Nanobody substitutions against muconolactone delta-isomerase

The target is muconolactone delta-isomerase from Actinomycetes.

Target sequence: MRMVMTMQMETEAANRAIADGSLATVMDSMMERVNPEAVYYTTRDGMRTAYVFFELNEPAQMMDVAEPLFVGLKAKIDFAPAMTPDDVRQGMSRLSKR

Starting nanobody, numbered sequentially along the chain: QVQLVETGGGLVQAGGSLRLSCAASGNLFNLLSMGWYRQAPGKQRELVAAIYTNGETLYADSVQGRFTISRDNAKNAVYLQMNSLTPEDTAVYFCNAKFPIPGRPYDLEQYWGQGTQVTVSS

Predicted structure:
Amino acid sequence: MRMVMTMQMETEAANRAIADGSLATVMDSMMERVNPEAVYYTTRDGMRTAYVFFELNEPAQMMDVAEPLFVGLKAKIDFAPAMTPDDVRQGMSRLSKR
Amino acid sequence: QVQLVETGGGLVQAGGSLRLSCAASGNLFNLLSMGWYRQAPGKQRELVAAIYTNGETLYADSVQGRFTISRDNAKNAVYLQMNSLTPEDTAVYFCNAKFPIPGRPYDLEQYWGQGTQVTVSS
């Protein structure tokens, strides 16, 4: 299932992680765990934010991805299913068959 | 500035074991992780196992429970114990080392070994 993870880094934790080089380690570990199709960096709610689009194969992977980010960056994390335009068309087609 | 030399590859029958070794030399200041990647013919290079300087390990799902990564800090070496090998494990295995890049907090500098062939016959 295609997912979007919104990951917001606690400001002081991110400042420390940048200063000691551990931000790169935490982000690398996440990238290796999920092998995302896309990553976008921005700010949201005044915090450094990543939007990570990836394939979730089983629910337990959510913990595998999230726990190191909670610990390393004191992250605030949301997961949601993500639809392409084709997924939306498929969903609408199912409704029309009724 | 960092050199990685793999040893321990070879031919083994299915169900067998191999132990890969990677010796690192050069300037290892601020090393963040070492690991093993593999590439089979016609496939993309993929992570097999990594070990971070904080002691955390990461394994590909396909090798979890069969492979064990370990590190000897005194020798600047990383090892991959590969058990219960199958023909699907046949690949070139590469040692990898990662370092931070000053001024680029989201990026890593990576160094690669030349690779060692692992062939698992049925």
């Amino acid at each position: 299932m295609r997912m979007v993870m919104t990951m917001q880094m606690e400001t002081e934790a991110a400042n420390r992680a940048i200063a000691d080089g551990s931000l790169a380690t935490v982000m690398d570990s996440m990238m290796e765990r999920v092998n995302p199709e896309a990553v976008y960096y921005t700010t949201r709610d005044g915090m450094r934010t990543a939007y990570v689009f990836f394939e979730l194969n089983e629910p337990a992977q959510m913990m595998d991805v999230a726990e190191p980010l909670f610990v390393g960056l004191k992250a605030k994390i949301d997961f949601a299913p993500a639809m392409t335009p084709d997924d939306v068309r498929q969903g609408m087609s199912r409704l029309s068959k009724r | 500035q960092v050199q990685l030399v793999e040893t321990g590859g070879g031919l083994v029958q299915a169900g067998g074991s191999l132990r890969l070794s990677c010796a690192a030399s050069g300037n290892l200041f601020n090393l963040l992780s070492m690991g093993w990647y593999r590439q089979a013919p016609g496939k993309q290079r993929e992570l097999v196992a990594a070990i971070y300087t904080n002691g955390e390990t990461l394994y590909a799902d396909s090798v979890q429970g069969r492979f064990t990564i370990s590190r000897d800090n005194a020798k600047n070496a990383v090892y991959l114990q590969m058990n219960s090998l199958t023909p699907e494990d046949t690949a070139v295995y590469f040692c990898n080392a990662k370092f931070p890049i000053p001024g680029r907090p989201y990026d890593l500098e990576q160094y690669w070994g030349q690779g060692t062939q692992v062939t698992v016959s049925s």

All structures and binding effects here are computed estimates, and confirming them would take experiments.

The first mutant is L58I+Y106F. In the starting design, which is the initial baseline, L58 in CDR2 rests against the target's E32 and R33, and Y106 in CDR3 against its M9, L23 and Y41. The modelled interaction gets much weaker, and no reliable bound arrangement emerges. Both substitutions are conservative, so the fit may be sensitive to the branching at 58, the hydroxyl at 106, or both.

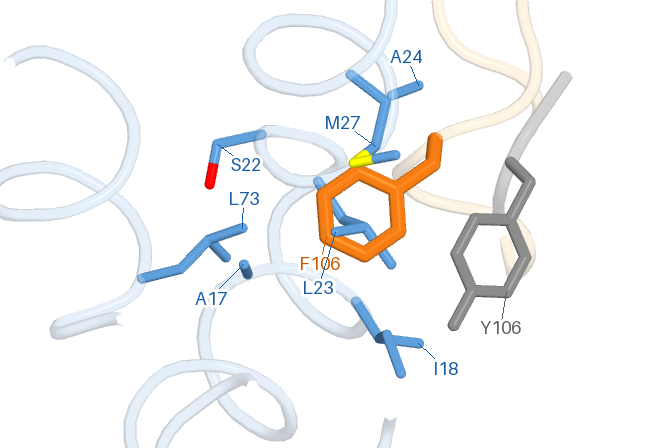
Y106F on the earlier design's pose near target I18, L23, A24 and M27, with the old side chain gray, the new one orange and target residues blue. Throughout, dashed lines are the polar contacts of just the one model drawn; the discussion ignores those that don't recur across predictions.

L32I+T57S+D107L+L108G spans all three CDRs. L108 lies against target A24 and D28, while the others only graze the target: L32 at G21, A24 and T25, T57 at R33, and D107 at A24. The result is a weaker modelled interaction with an uncertain placement. Glycine at 108 removes a contacting side chain and loosens the loop, a plausible cause that cannot be separated from the other changes.

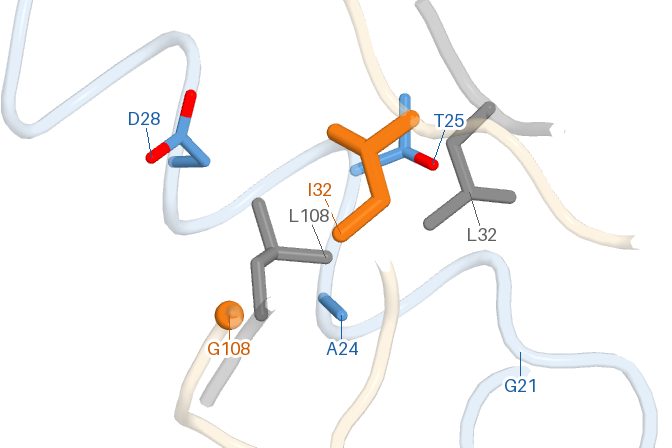
L32I and L108G with target G21, A24, T25 and D28.

L32F+Y106K alters the CDR1 leucine at the edge of the interface and the tyrosine that meets target M9, L23 and Y41. The modelled interaction weakens sharply, leaving no dependable complex. A charged lysine is probably a poor match for that largely hydrophobic patch, though the bulkier phenylalanine could also contribute.

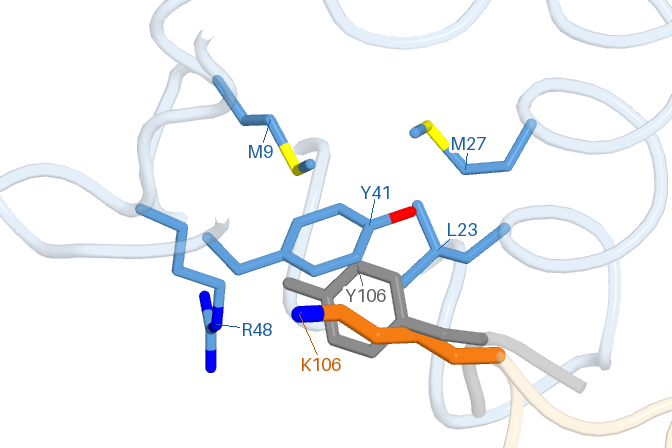
Y106K on the earlier design's pose, with target M9, L23, M27, Y41 and R48.

Q110K changes a CDR3 glutamine that has no persistent contact with the target. The modelled interaction becomes far weaker, and the nanobody cannot be placed with confidence. The contacts do not explain this, although the new charge might disturb the shape of CDR3.

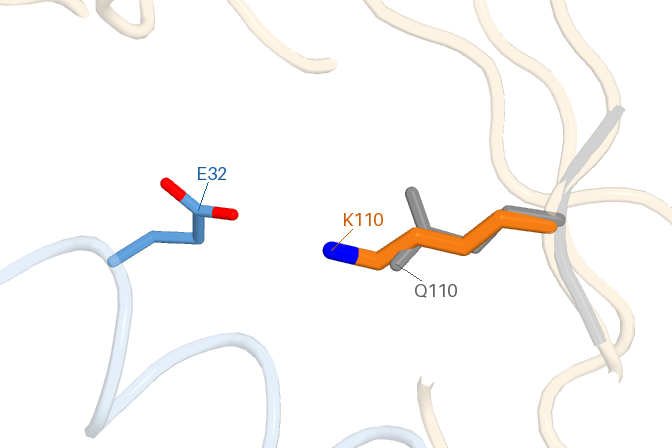
Q110K on the earlier design's pose, with target E32.

In L32G+K98Y+Y106F+L108A, the CDR3 residue K98 is replaced along with the peripheral L32, Y106 on the hydrophobic patch, and L108 beside target A24 and D28. K98 forms salt bridges with the target's D28 and E32. A much weaker modelled interaction follows, with no settled binding mode. Tyrosine cannot supply the charge pairing, and glycine and alanine offer less surface than leucine, so several losses may add up.

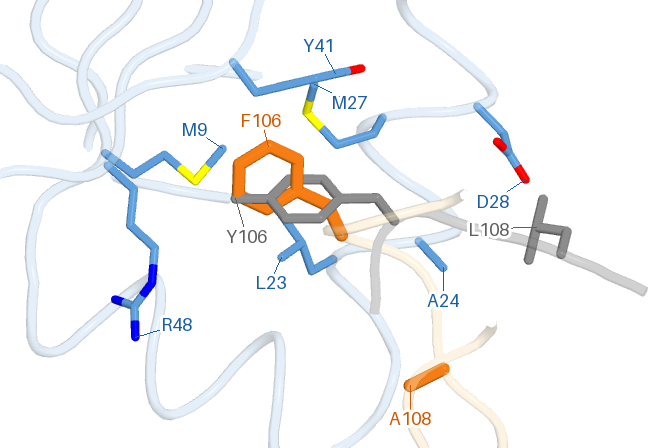
Y106F and L108A with target M9, L23, A24, D28 and Y41.

L58Y+P105Y+D107Y+L108I changes the leucine against target E32 and R33 and three CDR3 positions. P105 touches target I18 and makes a backbone hydrogen bond with A24, D107 brushes A24, and L108 meets A24 and D28. The modelled interaction drops steeply and gives no trustworthy complex. Three new aromatic rings may crowd the interface, and losing proline may relax the loop.

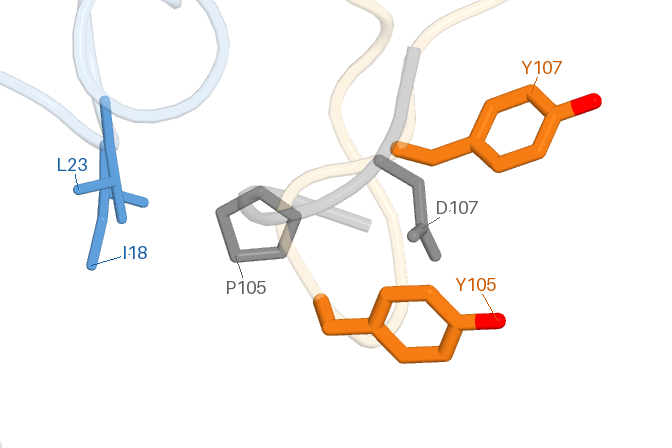
P105Y and D107Y on the earlier design's pose, with target I18 and L23.

T57E+L58H+K98Y+D107W replaces the CDR2 pair near target R33, the lysine paired with D28 and E32, and the aspartate that skims A24. Here the modelled interaction is far weaker, and the binding position is unresolved. Removing a positive charge and adding glutamate plausibly suits the target's acidic helix badly, but no single substitution can be blamed.

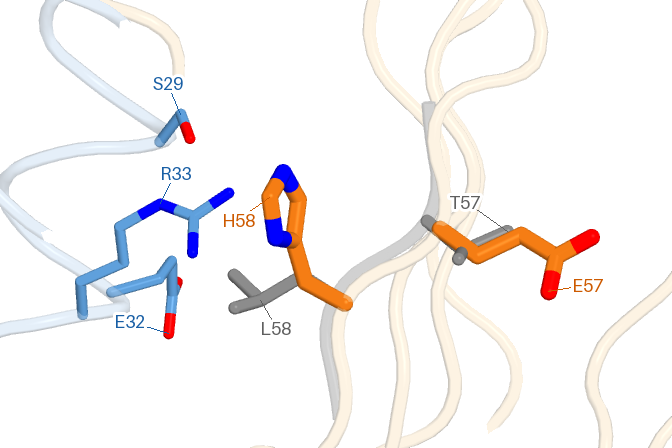
L58H and T57E on the earlier design's pose, with target S29, E32 and R33.

L32T alone changes the CDR1 leucine that lightly touches target G21, A24 and T25. The modelled interaction gets stronger, and this mutant becomes the baseline. T32 settles against target T25. In this setting the shorter, partly polar side chain may sit more comfortably beside the target's own threonine.

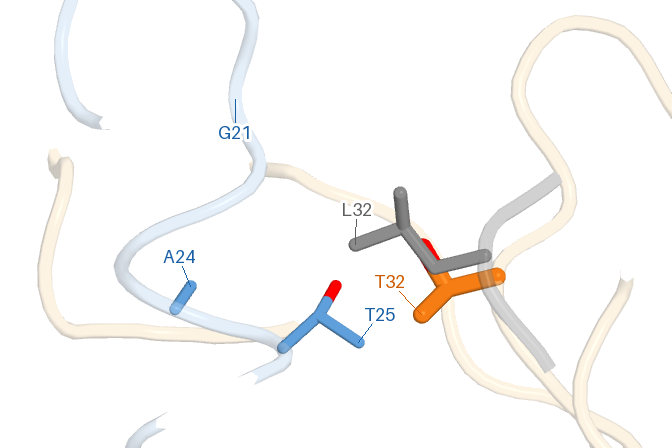
L32T with target G21, A24 and T25.

P100K replaces a CDR3 proline in marginal contact with target G21. The modelled interaction gets weaker, so the baseline keeps proline. K100 reaches G21 and hydrogen bonds to the backbone of target D20, but the nanobody's T32 loses its contact with T25. The new bond apparently fails to make up for the disturbance nearby.

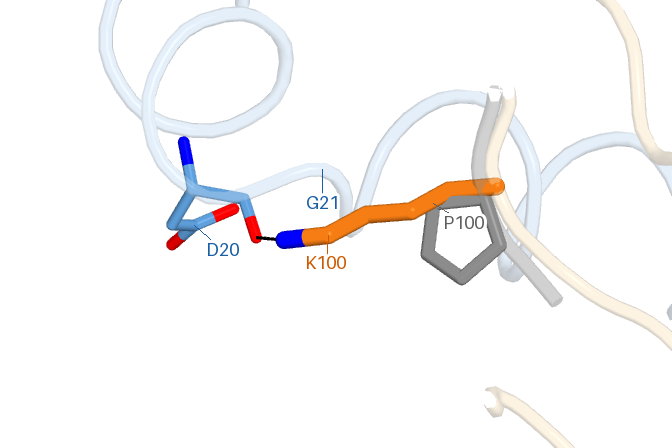
P100K with target D20 and G21.

E56L swaps a CDR2 glutamate that makes no lasting target contact. The modelled interaction is essentially unchanged, and the substitution is not kept here. L56 touches target P68, and the nanobody's Y52 gains side-chain contact with target D28 and recovers a hydrogen bond to it that the starting design had. Leucine suits a nonpolar proline ring, but extra contacts evidently need not improve the prediction.

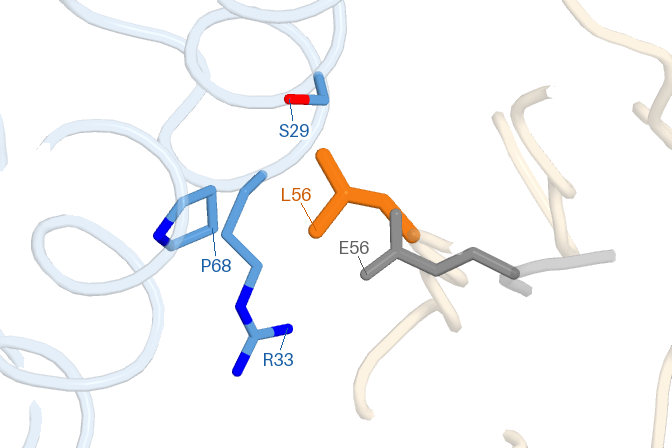
E56L with target S29, R33 and P68.

L58G+K98L+Y106D+D107E removes the leucine against target E32 and R33, the salt-bridging lysine and the tyrosine on M9, L23 and Y41, and lengthens the acid near A24. The modelled interaction weakens greatly, with no credible bound position. The likely trouble is cumulative: less packing, lost charge pairing and a carboxylate facing a hydrophobic surface.

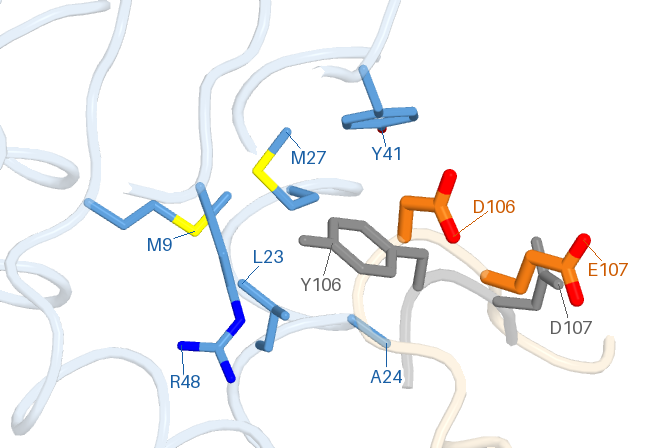
Y106D and D107E on the earlier design's pose, with target M9, L23, A24, Y41 and R48.

T32N+P105L changes the threonine against target T25 and the proline that meets I18 and the A24 backbone. The outcome is a much weaker modelled interaction. Yet N32 keeps the T25 contact and adds a hydrogen bond, while L105 keeps the proline's contacts and also reaches target L23. The nanobody's Y52 does lose contact with T25. That seems little for so large a drop, and a less rigid CDR3 may be part of the reason.

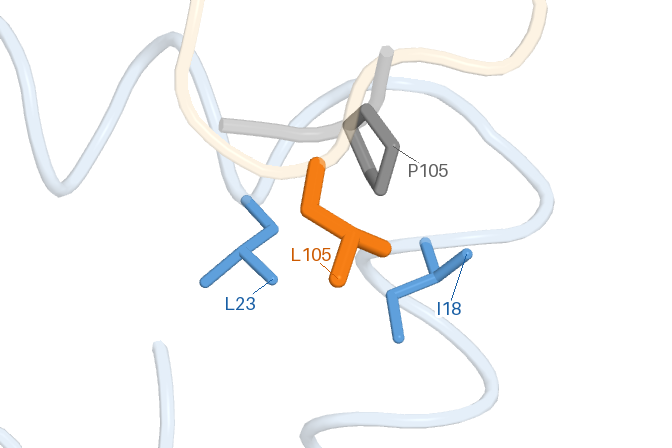
P105L with target I18 and L23.

S33A+E56L combines changes at a CDR1 serine and the CDR2 glutamate, neither of which holds a contact with the target. The modelled interaction strengthens, and both substitutions enter the baseline. The L56 contact with target P68 and the Y52 contacts with D28 appear as before, and the nanobody's N54 now lies against target T25. A33 itself stays off the target. Since E56L alone made no difference, alanine probably helps indirectly, perhaps by adjusting how the neighbouring loops sit, and it may need L56 to do so.

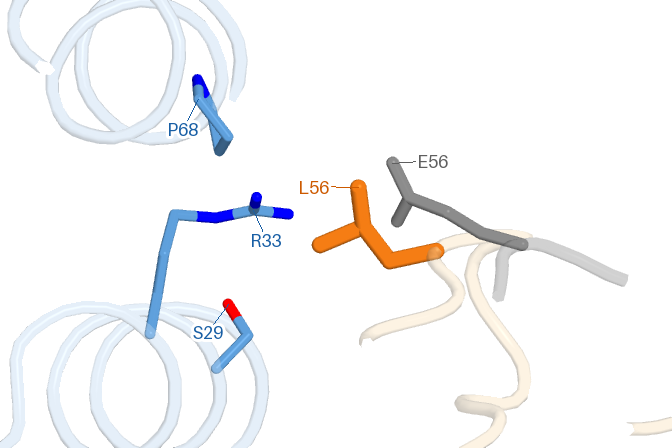
E56L with target S29, R33 and P68.

Y52F+K98G+P105D+Y106R changes four contacting residues. Y52 in CDR2 lies across target T25, D28 and S29 and hydrogen bonds to D28, K98 pairs with D28 and E32, P105 meets I18 and A24, and Y106 covers the hydrophobic patch. The modelled interaction is greatly weakened, and no clear pose remains. Phenylalanine and glycine cannot make the side-chain bonds to D28, and the two new charges probably fit poorly on nonpolar surfaces.

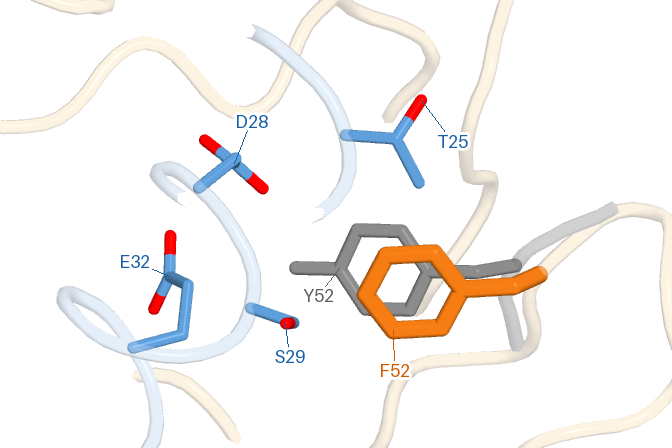
Y52F on the earlier design's pose, with target T25, D28, S29 and E32.

F29D+T32L+P100K+R104I restores leucine at 32, where threonine touches target T25. F29 in CDR1 and P100 and R104 in CDR3 have no stable target contact in this baseline. The modelled interaction gets stronger, and all four substitutions are carried forward. L32 now lies against target A24, T25 and D28, K100 meets A24, and Y52 adds a hydrogen bond to the backbone of target S29. D29 and I104 make no steady contact, and the nanobody's N54, L56 and P105 give up their packing against target T25, P68 and I18, respectively.

The nanobody appears to reseat slightly on the helix. Leucine at 32 and lysine at 100 each fared worse in an earlier background, so their value probably depends on their neighbours, and no one substitution can take the credit.

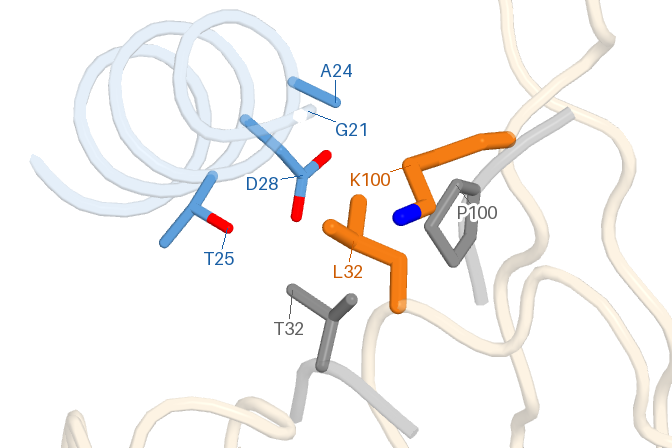
T32L and P100K with target G21, A24, T25 and D28.

Y52L replaces the tyrosine that spans target T25, D28 and S29 and hydrogen bonds to D28 and the S29 backbone. With this single change the modelled interaction becomes much weaker, and the placement is no longer reliable. Leucine is hydrophobic but has neither the flat ring nor the hydroxyl, so it probably cannot replace the tyrosine's packing and polar bonds.

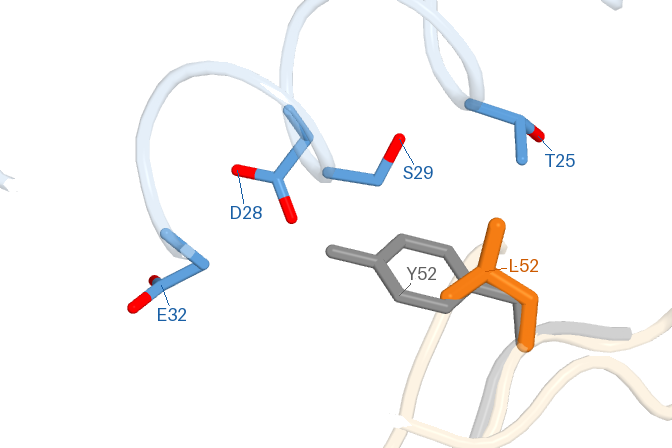
Y52L on the earlier design's pose, with target T25, D28, S29 and E32.

Y52S puts a small polar residue in place of the same tyrosine, over target T25, D28 and S29. The modelled interaction again weakens drastically, without a convincing complex. Serine has a hydroxyl but is probably too short to deliver it or to cover the helix. Together, the two mutants suggest that this site needs tyrosine's size and reach.

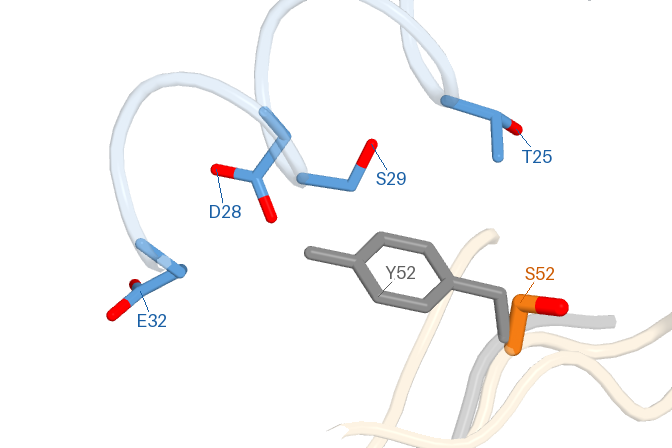
Y52S on the earlier design's pose, with target T25, D28, S29 and E32.

L32G+N54L+K100R+L108A changes L32 on target A24, T25 and D28, N54 at the fringe of T25, K100 on A24, and L108 on D28. The modelled interaction comes out far weaker, with the binding mode in doubt. Trimming both leucines plausibly leaves gaps around D28, though the other two substitutions may share the blame.

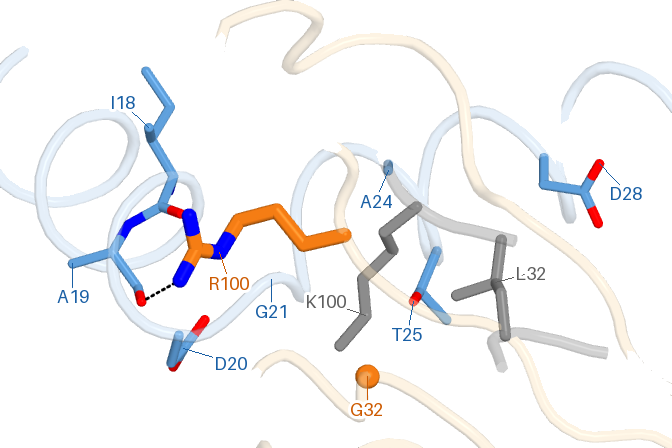
K100R and L32G with target D20, G21, A24, T25 and D28.

L108V shortens the CDR3 leucine that rests against target D28. The modelled interaction stays about the same, and the baseline retains leucine. V108 only grazes D28, which suggests that close packing from this position is not essential when the rest of the interface is intact.

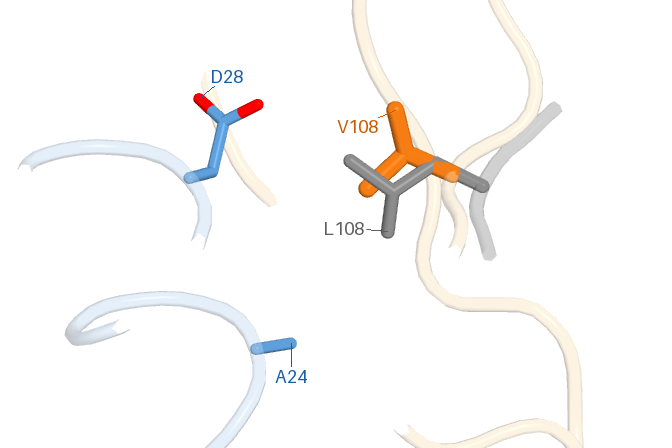
L108V with target A24 and D28.

The best design overall is the baseline reached with F29D+T32L+P100K+R104I. It differs from the start by F29D+S33A+E56L+P100K+R104I, its modelled interaction is much stronger, and its interface is predicted with confidence.

Final sequence: QVQLVETGGGLVQAGGSLRLSCAASGNLDNLLAMGWYRQAPGKQRELVAAIYTNGLTLYADSVQGRFTISRDNAKNAVYLQMNSLTPEDTAVYFCNAKFKIPGIPYDLEQYWGQGTQVTVSS

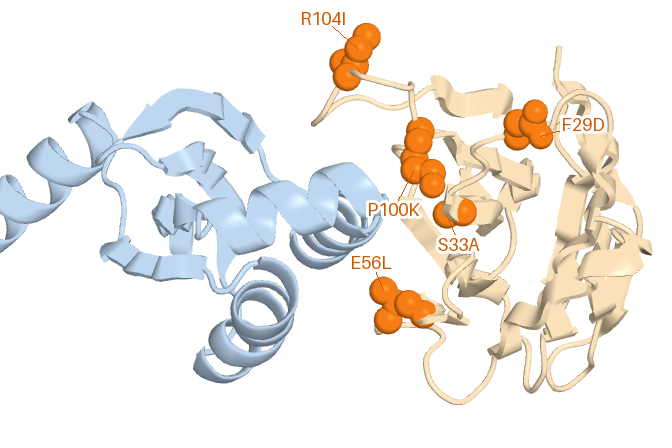
The final complex, with the target pale blue, the nanobody pale orange and side chains that differ from the start as orange spheres.

The predictions favor a binder that follows the target's helical surface from A24 to R33 and engages its two acids, D28 and E32. Tyrosine at nanobody position 52 has the clearest support, combining a broad ring with hydrogen bonds. Lysine at 98 pairs with both acids, and tyrosine at 106 covers target M9, L23 and Y41. Every mutant that changes either has a much weaker modelled interaction, although always alongside other substitutions. The same holds for L58, which ends up against target S29, E32 and R33. The framework residues Y37 and L47 also meet target E32, Y37 with a hydrogen bond, and neither is varied.

Around this core, the predictions favor leucine at 32 and lysine at 100 in the final background, with alanine at 33 and a medium aliphatic side chain, leucine or valine, at 108. They argue against replacing Y52 with leucine or serine and against lysine at 110. More tentatively, they disfavor losing the positive charge at 98, placing a charge at 106, replacing P105, and cutting the contacting leucines down to glycine or alanine.